# Side-chain requirements of a minibinder against a RING-type E3 ubiquitin transferase

This site on a RING-type E3 ubiquitin transferase from *Littorina saxatilis* poses a mixed chemical problem. Its helices present a broad nonpolar surface, bordered by charged side chains and exposed backbone. A binder has to cover the nonpolar groups while compensating for any water it strips from the polar ones.

Target sequence: MSAQDSNNQEGTRQEIESLPPGLNYLKGLEELMKCPICFDYLQAPMLLPNCDHNYCSLCIRKYLTLKEQCPACGCKASSNLLRSNQIFAKVIKQFKTIA

The starting design is a four-helix minibinder of 87 residues: MSEEEKKKIEKDIKTLKEILKSADEDQKDQVEHLRKIIEKIAKAFPSKKVRKRIIKAAKRMAKKPKELSEEDAEVIALAFYFFIKAQ

Each candidate is made from the parent, the best design so far, and compared with it. All structures and effects on binding are computed, not measured.

## 1. Lysine 85 to valine

Lys85, in the binder's fourth helix, rests against target Leu23. Replacing it with valine leaves predicted binding essentially unchanged, and the edit is not kept. Val85 also meets Leu23, which suggests that a short hydrocarbon serves as well as the lysine stem.

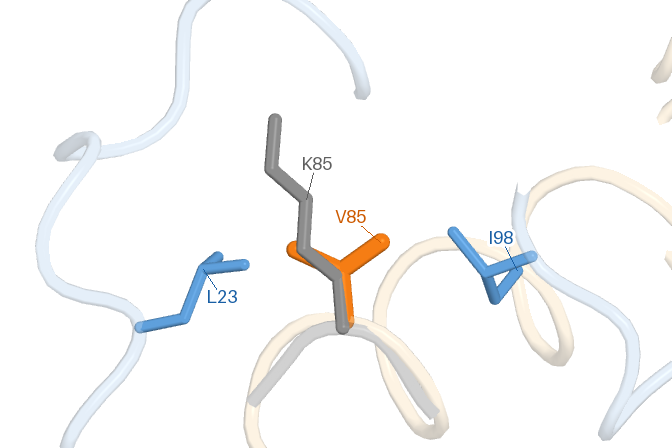
Lysine 85 to valine near target Leu23 and Ile98, with the old side chain gray, the new one orange and target residues blue. Each close-up shows one of several predicted models, with close polar atoms joined by dashes; the discussion ignores those that don't recur across predictions.

## 2. Lysine 6 to tyrosine and arginine 53 to threonine

Binder Lys6, in the first helix, has no steady partner on the target, while Arg53, in the third, contacts target Thr12. The candidate is predicted to bind about as well as the parent, which stays. Tyr6 grazes target Arg13 and Thr53 still reaches Thr12, so that contact does not seem to require arginine.

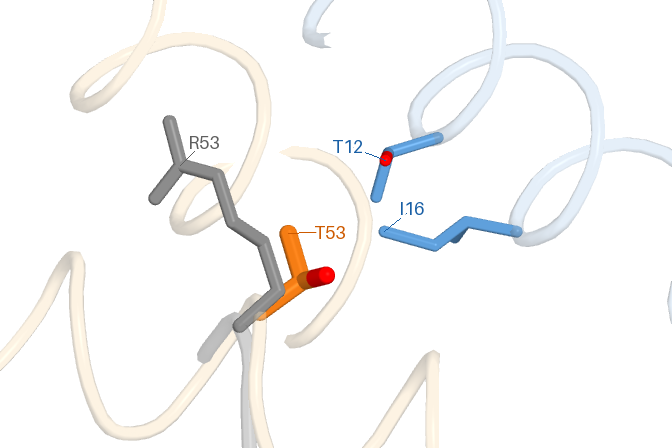
Arginine 53 to threonine, with target Thr12 and Ile16.

## 3. Leucine 34 to tyrosine

Leu34, in the binder's second helix, sits against target Val91. With tyrosine here, predicted binding is much weaker, and the edit is dropped. The complex cannot be modelled reliably, so the new contacts are unknown. A large ring with a hydroxyl plausibly fits poorly into this nonpolar space.

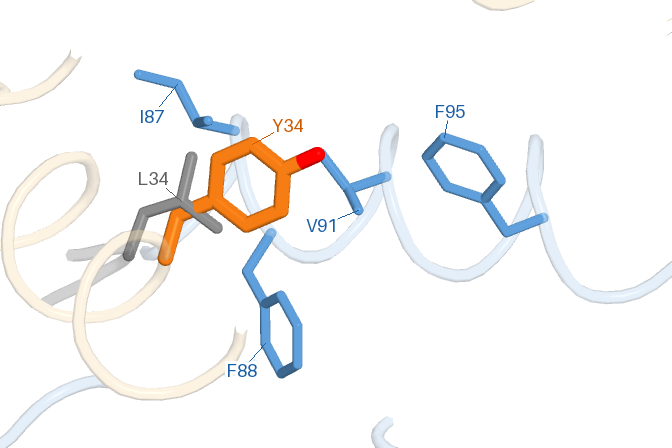
Leucine 34 to tyrosine, with target Ile87, Phe88, Val91 and Phe95.

## 4. Lysine 11 to glutamate

Lys11, in the binder's first helix, only brushes target Gln94. Reversing its charge makes little difference to predicted binding, and the parent stands. Glu11 is just as peripheral, which probably explains the tolerance. Hydrogen bonds appear from binder Lys8 to the target Thr97 backbone and from binder Thr15 to Gln94, without evident benefit.

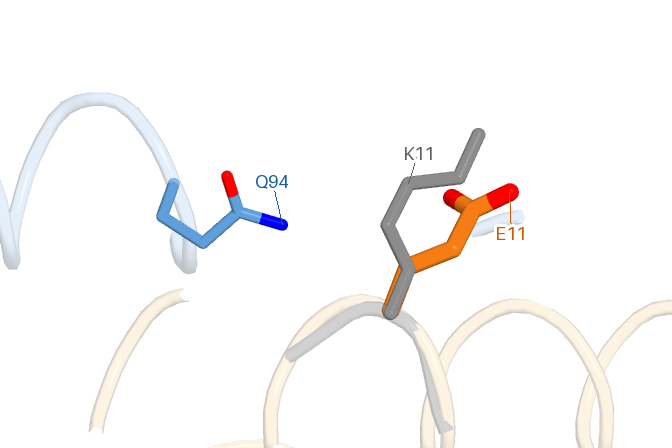
Lysine 11 to glutamate, with target Gln94.

## 5. Glutamate 10 to histidine

In the same binder helix, Glu10 forms a salt bridge with target Arg13. Predicted binding holds level with histidine, and the edit is not retained. His10 has no lasting target contact. Either the bridge contributes little, as is common for exposed ion pairs, or a new hydrogen bond between binder Thr15 and target Gln94 offsets its loss.

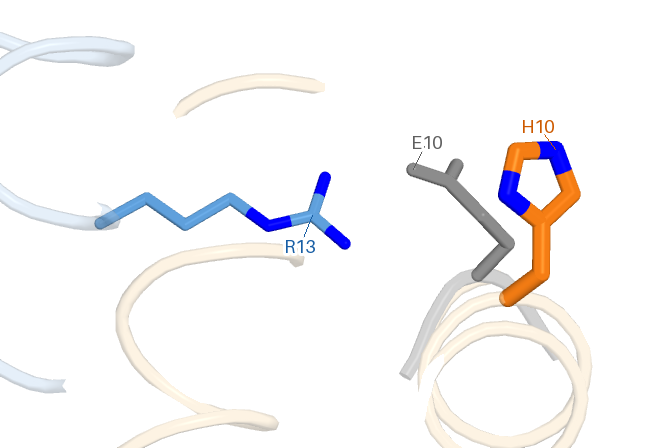
Glutamate 10 to histidine, with target Arg13.

## 6. Leucine 34 to arginine

This candidate puts arginine where binder Leu34 meets target Val91. Predicted binding is far weaker, so leucine stays. Arg34 lies against target Ile87 instead, and the binder shifts, losing contacts that include the one between its Asp12 and target Phe95. Together with the tyrosine result, this suggests that the position accommodates larger, more polar side chains poorly.

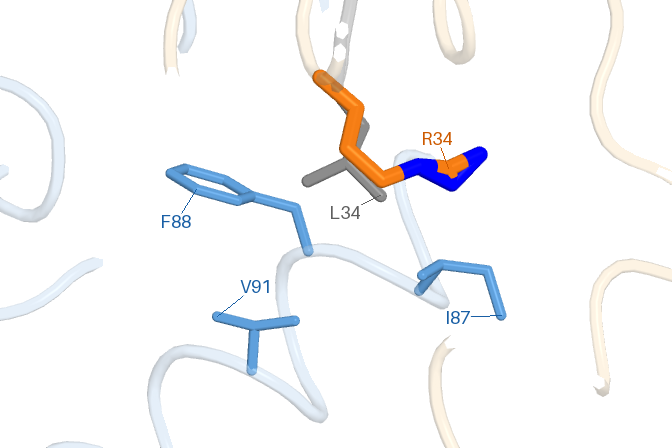
Leucine 34 to arginine, with target Ile87, Phe88 and Val91.

## 7. Glutamine 30 to asparagine and histidine 33 to asparagine

Both positions lie in the binder's second helix. Gln30 hydrogen-bonds to the target backbone at Ser84, Gln86 and Ile87. His33 hydrogen-bonds to target Asn54 and Asn85 and leans on Phe88. The paired edits give stronger predicted binding, and the candidate becomes the parent.

Asn30 retains the Ser84 bond and stays against Asn85 and Ile87. Asn33 keeps the bonds to Asn54 and Asn85, adds one to the target Asp52 backbone, and touches target Leu47 in place of Phe88. Compact amides may fit this polar patch more closely, although neither edit can be credited alone.

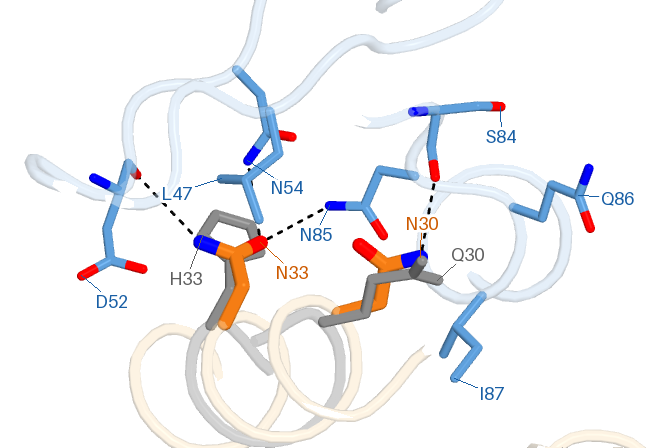
Glutamine 30 and histidine 33 to asparagine, with target Leu47, Asp52, Asn54 and Ser84 through Ile87.

## 8. Proline 46 to methionine

Pro46, in the loop after the binder's second helix, contacts target Leu19 and Tyr25. Methionine makes predicted binding much weaker and is rejected. Met46 reaches only Tyr25, and neighbouring binder Phe45 loses target Leu26. Proline's constrained backbone may hold the loop in a shape that matches this nonpolar surface.

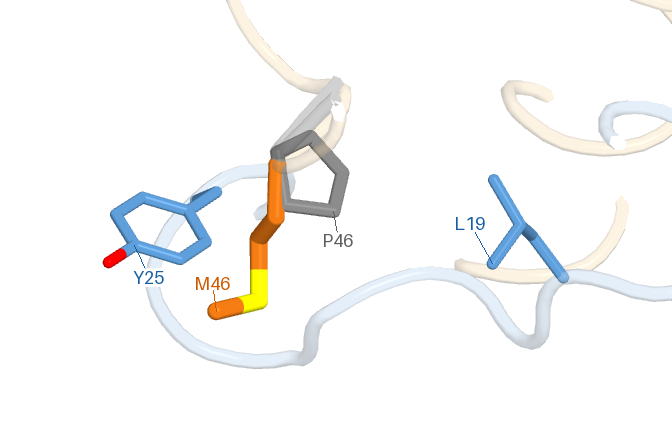
Proline 46 to methionine, with target Leu19 and Tyr25.

## 9. Glutamine 27 to methionine and isoleucine 84 to lysine

Binder Gln27, in a loop, touches target Ile87. Ile84, in the fourth helix, nestles among target Met33, Phe95, Lys96 and Ile98. The candidate is discarded, as its predicted binding is far weaker.

Met27 preserves the Ile87 contact. Lys84 hydrogen-bonds to the Lys96 backbone and remains beside Ile98, but leaves Met33 and Phe95. Placing a charge among nonpolar groups is a likely cost, though the edits are not tested separately.

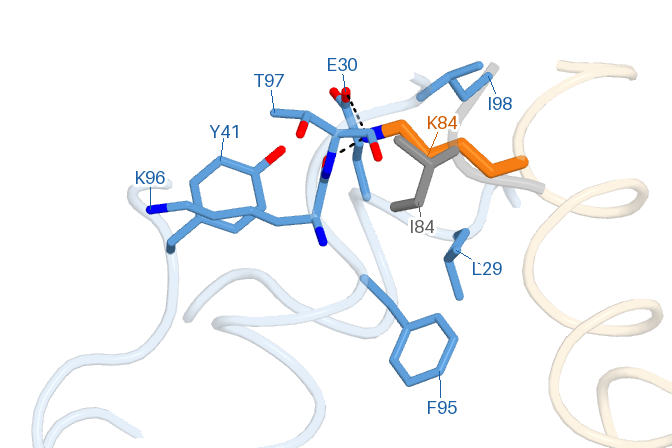
Isoleucine 84 to lysine, with target residues including Phe95, Lys96 and Ile98.

## 10. Lysine 11 to arginine and glutamate 74 to glutamine

Binder Lys11 skims target Gln94, whereas Glu74, in the fourth helix, lies along target Arg13 and forms a salt bridge with it. Much weaker predicted binding follows, and neither edit is kept. Arg11 remains marginal, while neutral Gln74 hardly reaches Arg13. The lost ion pair is the more plausible cause, but an effect of Arg11 cannot be excluded.

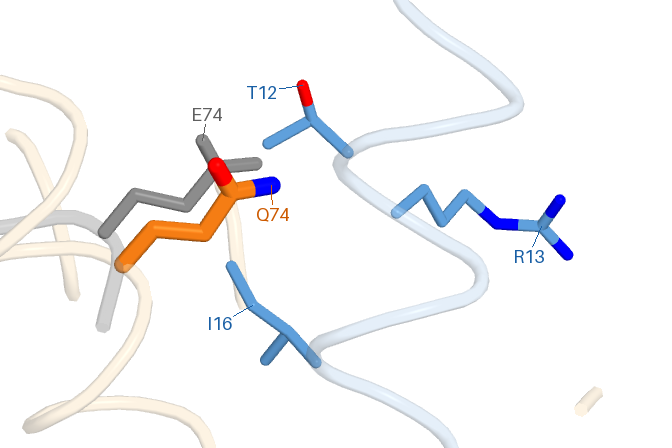
Glutamate 74 to glutamine, with target Thr12, Arg13 and Ile16.

## 11. Aspartate 12 to serine

Asp12, in the binder's first helix, hydrogen-bonds to target Gln94 and contacts Phe95. With serine, predicted binding is comparable, and the parent is retained. Ser12 makes the same interactions, so a small polar group appears sufficient. Binder Lys8 loses its hydrogen bonds to the target backbone at no apparent net cost.

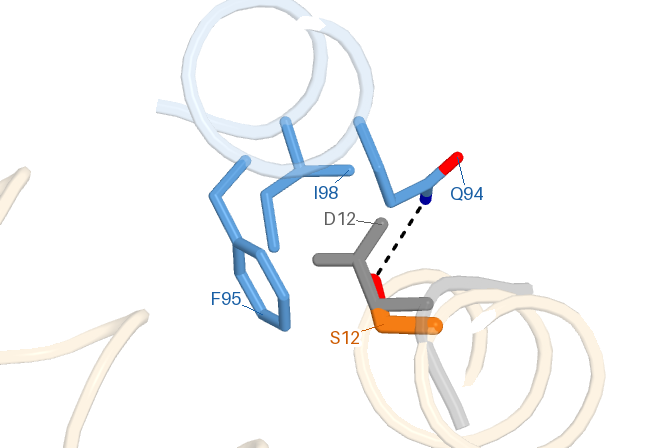
Aspartate 12 to serine, with target Gln94, Phe95 and Ile98.

## 12. Glutamate 74 to lysine and phenylalanine 80 to threonine

In the binder's fourth helix, Glu74 pairs with target Arg13, and Phe80 covers target Met33, Val91 and Phe95. This combination is predicted to bind far more weakly and is set aside. No dependable model of the complex emerges. Repulsion between Lys74 and Arg13, the loss of the aromatic surface, or both could be responsible.

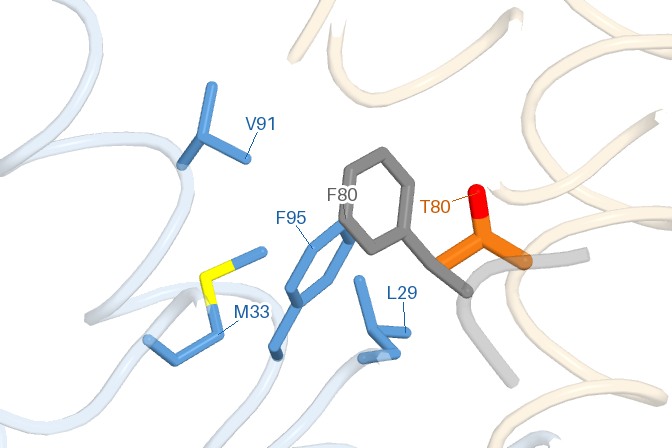
Phenylalanine 80 to threonine, with target Leu29, Met33, Val91 and Phe95.

## 13. Leucine 78 to glutamine

Leu78, also in the binder's fourth helix, presses against target Arg13 and Ile16. Predicted binding is weaker with glutamine, so leucine is kept. Gln78 stays on Ile16 and hydrogen-bonds to its backbone, but loses Arg13. The new bond probably fails to repay the reduced nonpolar contact and the cost of dehydrating an amide.

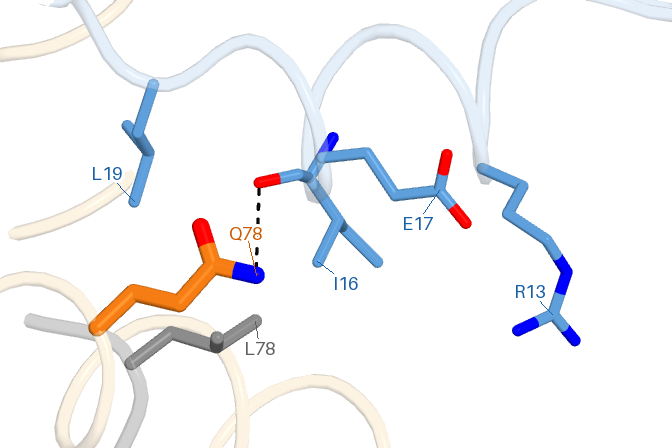
Leucine 78 to glutamine, with target Arg13, Ile16, Glu17 and Leu19.

## 14. Isoleucine 54 to valine

Ile54, in the binder's third helix, makes no persistent contact with the target. Shortening it to valine has no clear effect on predicted binding, and the parent remains. Val54 likewise stays off the interface, consistent with a conservative edit that the fold can absorb.

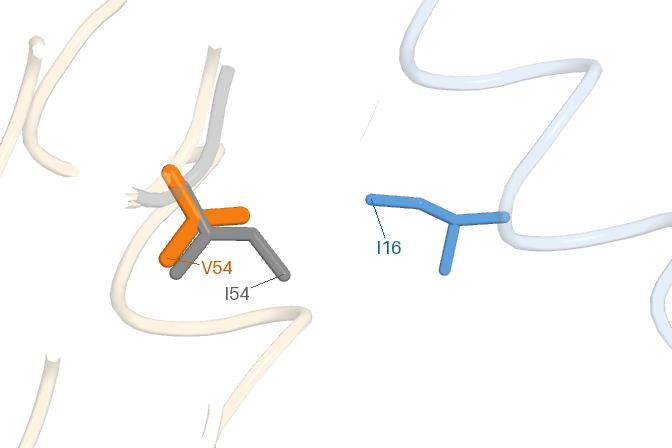
Isoleucine 54 to valine, with target Ile16.

## 15. Phenylalanine 83 to leucine

Phe83, late in the binder's fourth helix, contacts target Leu29, Leu32 and Met33. Leucine yields stronger predicted binding and is carried forward. Leu83 touches only Leu29, but binder Ile37 regains contact with Leu32, and binder Gln87 hydrogen-bonds to the target backbone at Gly28 instead of Glu30. The smaller side chain may let its neighbours settle more favorably.

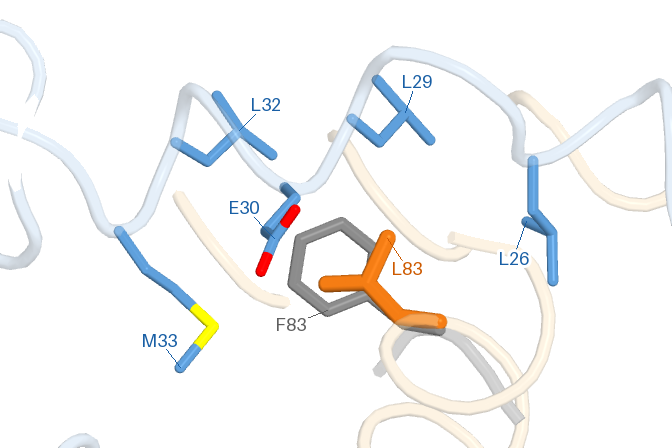
Phenylalanine 83 to leucine, with target Leu26, Leu29, Glu30, Leu32 and Met33.

## 16. Lysine 49 to glutamate

Lys49, in the binder's third helix, lies against target Glu15. After the charge reversal, predicted binding is stronger, making this candidate the parent. Glu49 scarcely meets Glu15, and binder Ser47 loses its hydrogen bond to that residue. These contacts do not explain the gain.

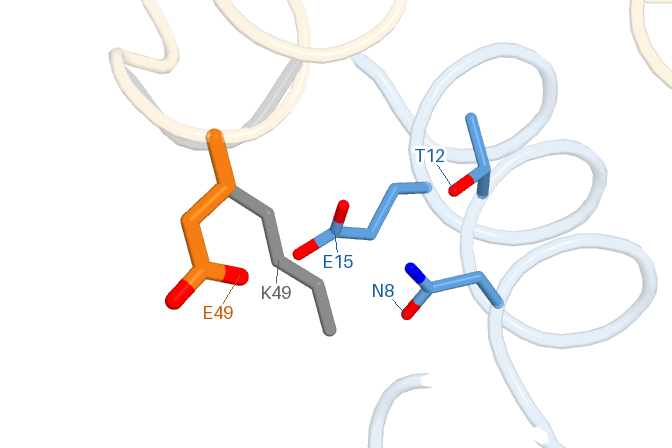
Lysine 49 to glutamate, with target Asn8, Thr12 and Glu15.

## 17. Phenylalanine 82 to leucine

Phe82, in the binder's fourth helix, spans target Ile16, Glu17 and Leu23. Leucine gives about the same predicted binding and is not adopted. Leu82 retains only Leu23, suggesting that the ring's extra reach adds little.

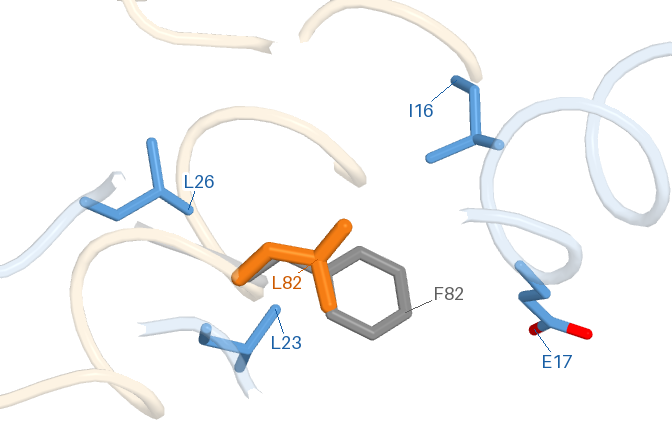
Phenylalanine 82 to leucine, with target Ile16, Glu17, Leu23 and Leu26.

## The final design

The best design is candidate 16: MSEEEKKKIEKDIKTLKEILKSADEDQKDNVENLRKIIEKIAKAFPSKEVRKRIIKAAKRMAKKPKELSEEDAEVIALAFYFLIKAQ

It carries glutamine 30 to asparagine, histidine 33 to asparagine, lysine 49 to glutamate and phenylalanine 83 to leucine. Its predicted binding is much stronger than that of the starting design, and its interface is modelled with confidence.

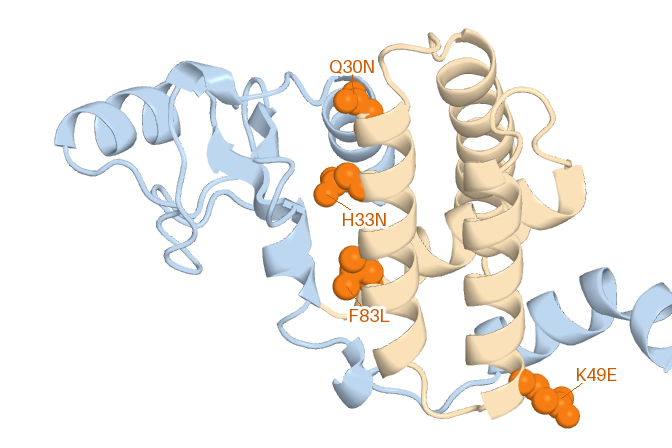
The final complex, with the target pale blue, the binder pale orange and side chains that differ from the start as orange spheres.

## What the predictions favor

The predictions favor nonpolar binder side chains over the target's nonpolar surface: leucine at 34 against Val91, leucine at 78 against Ile16 and the Arg13 side chain, and proline at 46 against Tyr25. Binder Phe80 and Ile84 probably belong in this group, although the evidence comes from paired edits. More bulk is not necessarily better, since leucine is preferred to phenylalanine at 83 and matches it at 82.

At the polar margins, they favor asparagines together at binder positions 30 and 33, bonding to the target around Asp52, Asn54, Ser84 and Asn85. Glutamate at 74 appears worth keeping opposite target Arg13, again on paired evidence, whereas the salt bridge from position 10 is dispensable. Glutamate is preferred to lysine at 49 for reasons that remain unclear. Binder positions 6, 12, 53, 54 and 85 tolerate the edits tried, and 11 accepts glutamate.

The edits to avoid, by these predictions, are larger polar or charged residues at 34, methionine in place of the loop proline, and probably loss of the negative charge at 74. Trading nonpolar contact for a polar group is also disfavored at 78, and probably at 80 and 84, even where the new side chain finds a hydrogen bond.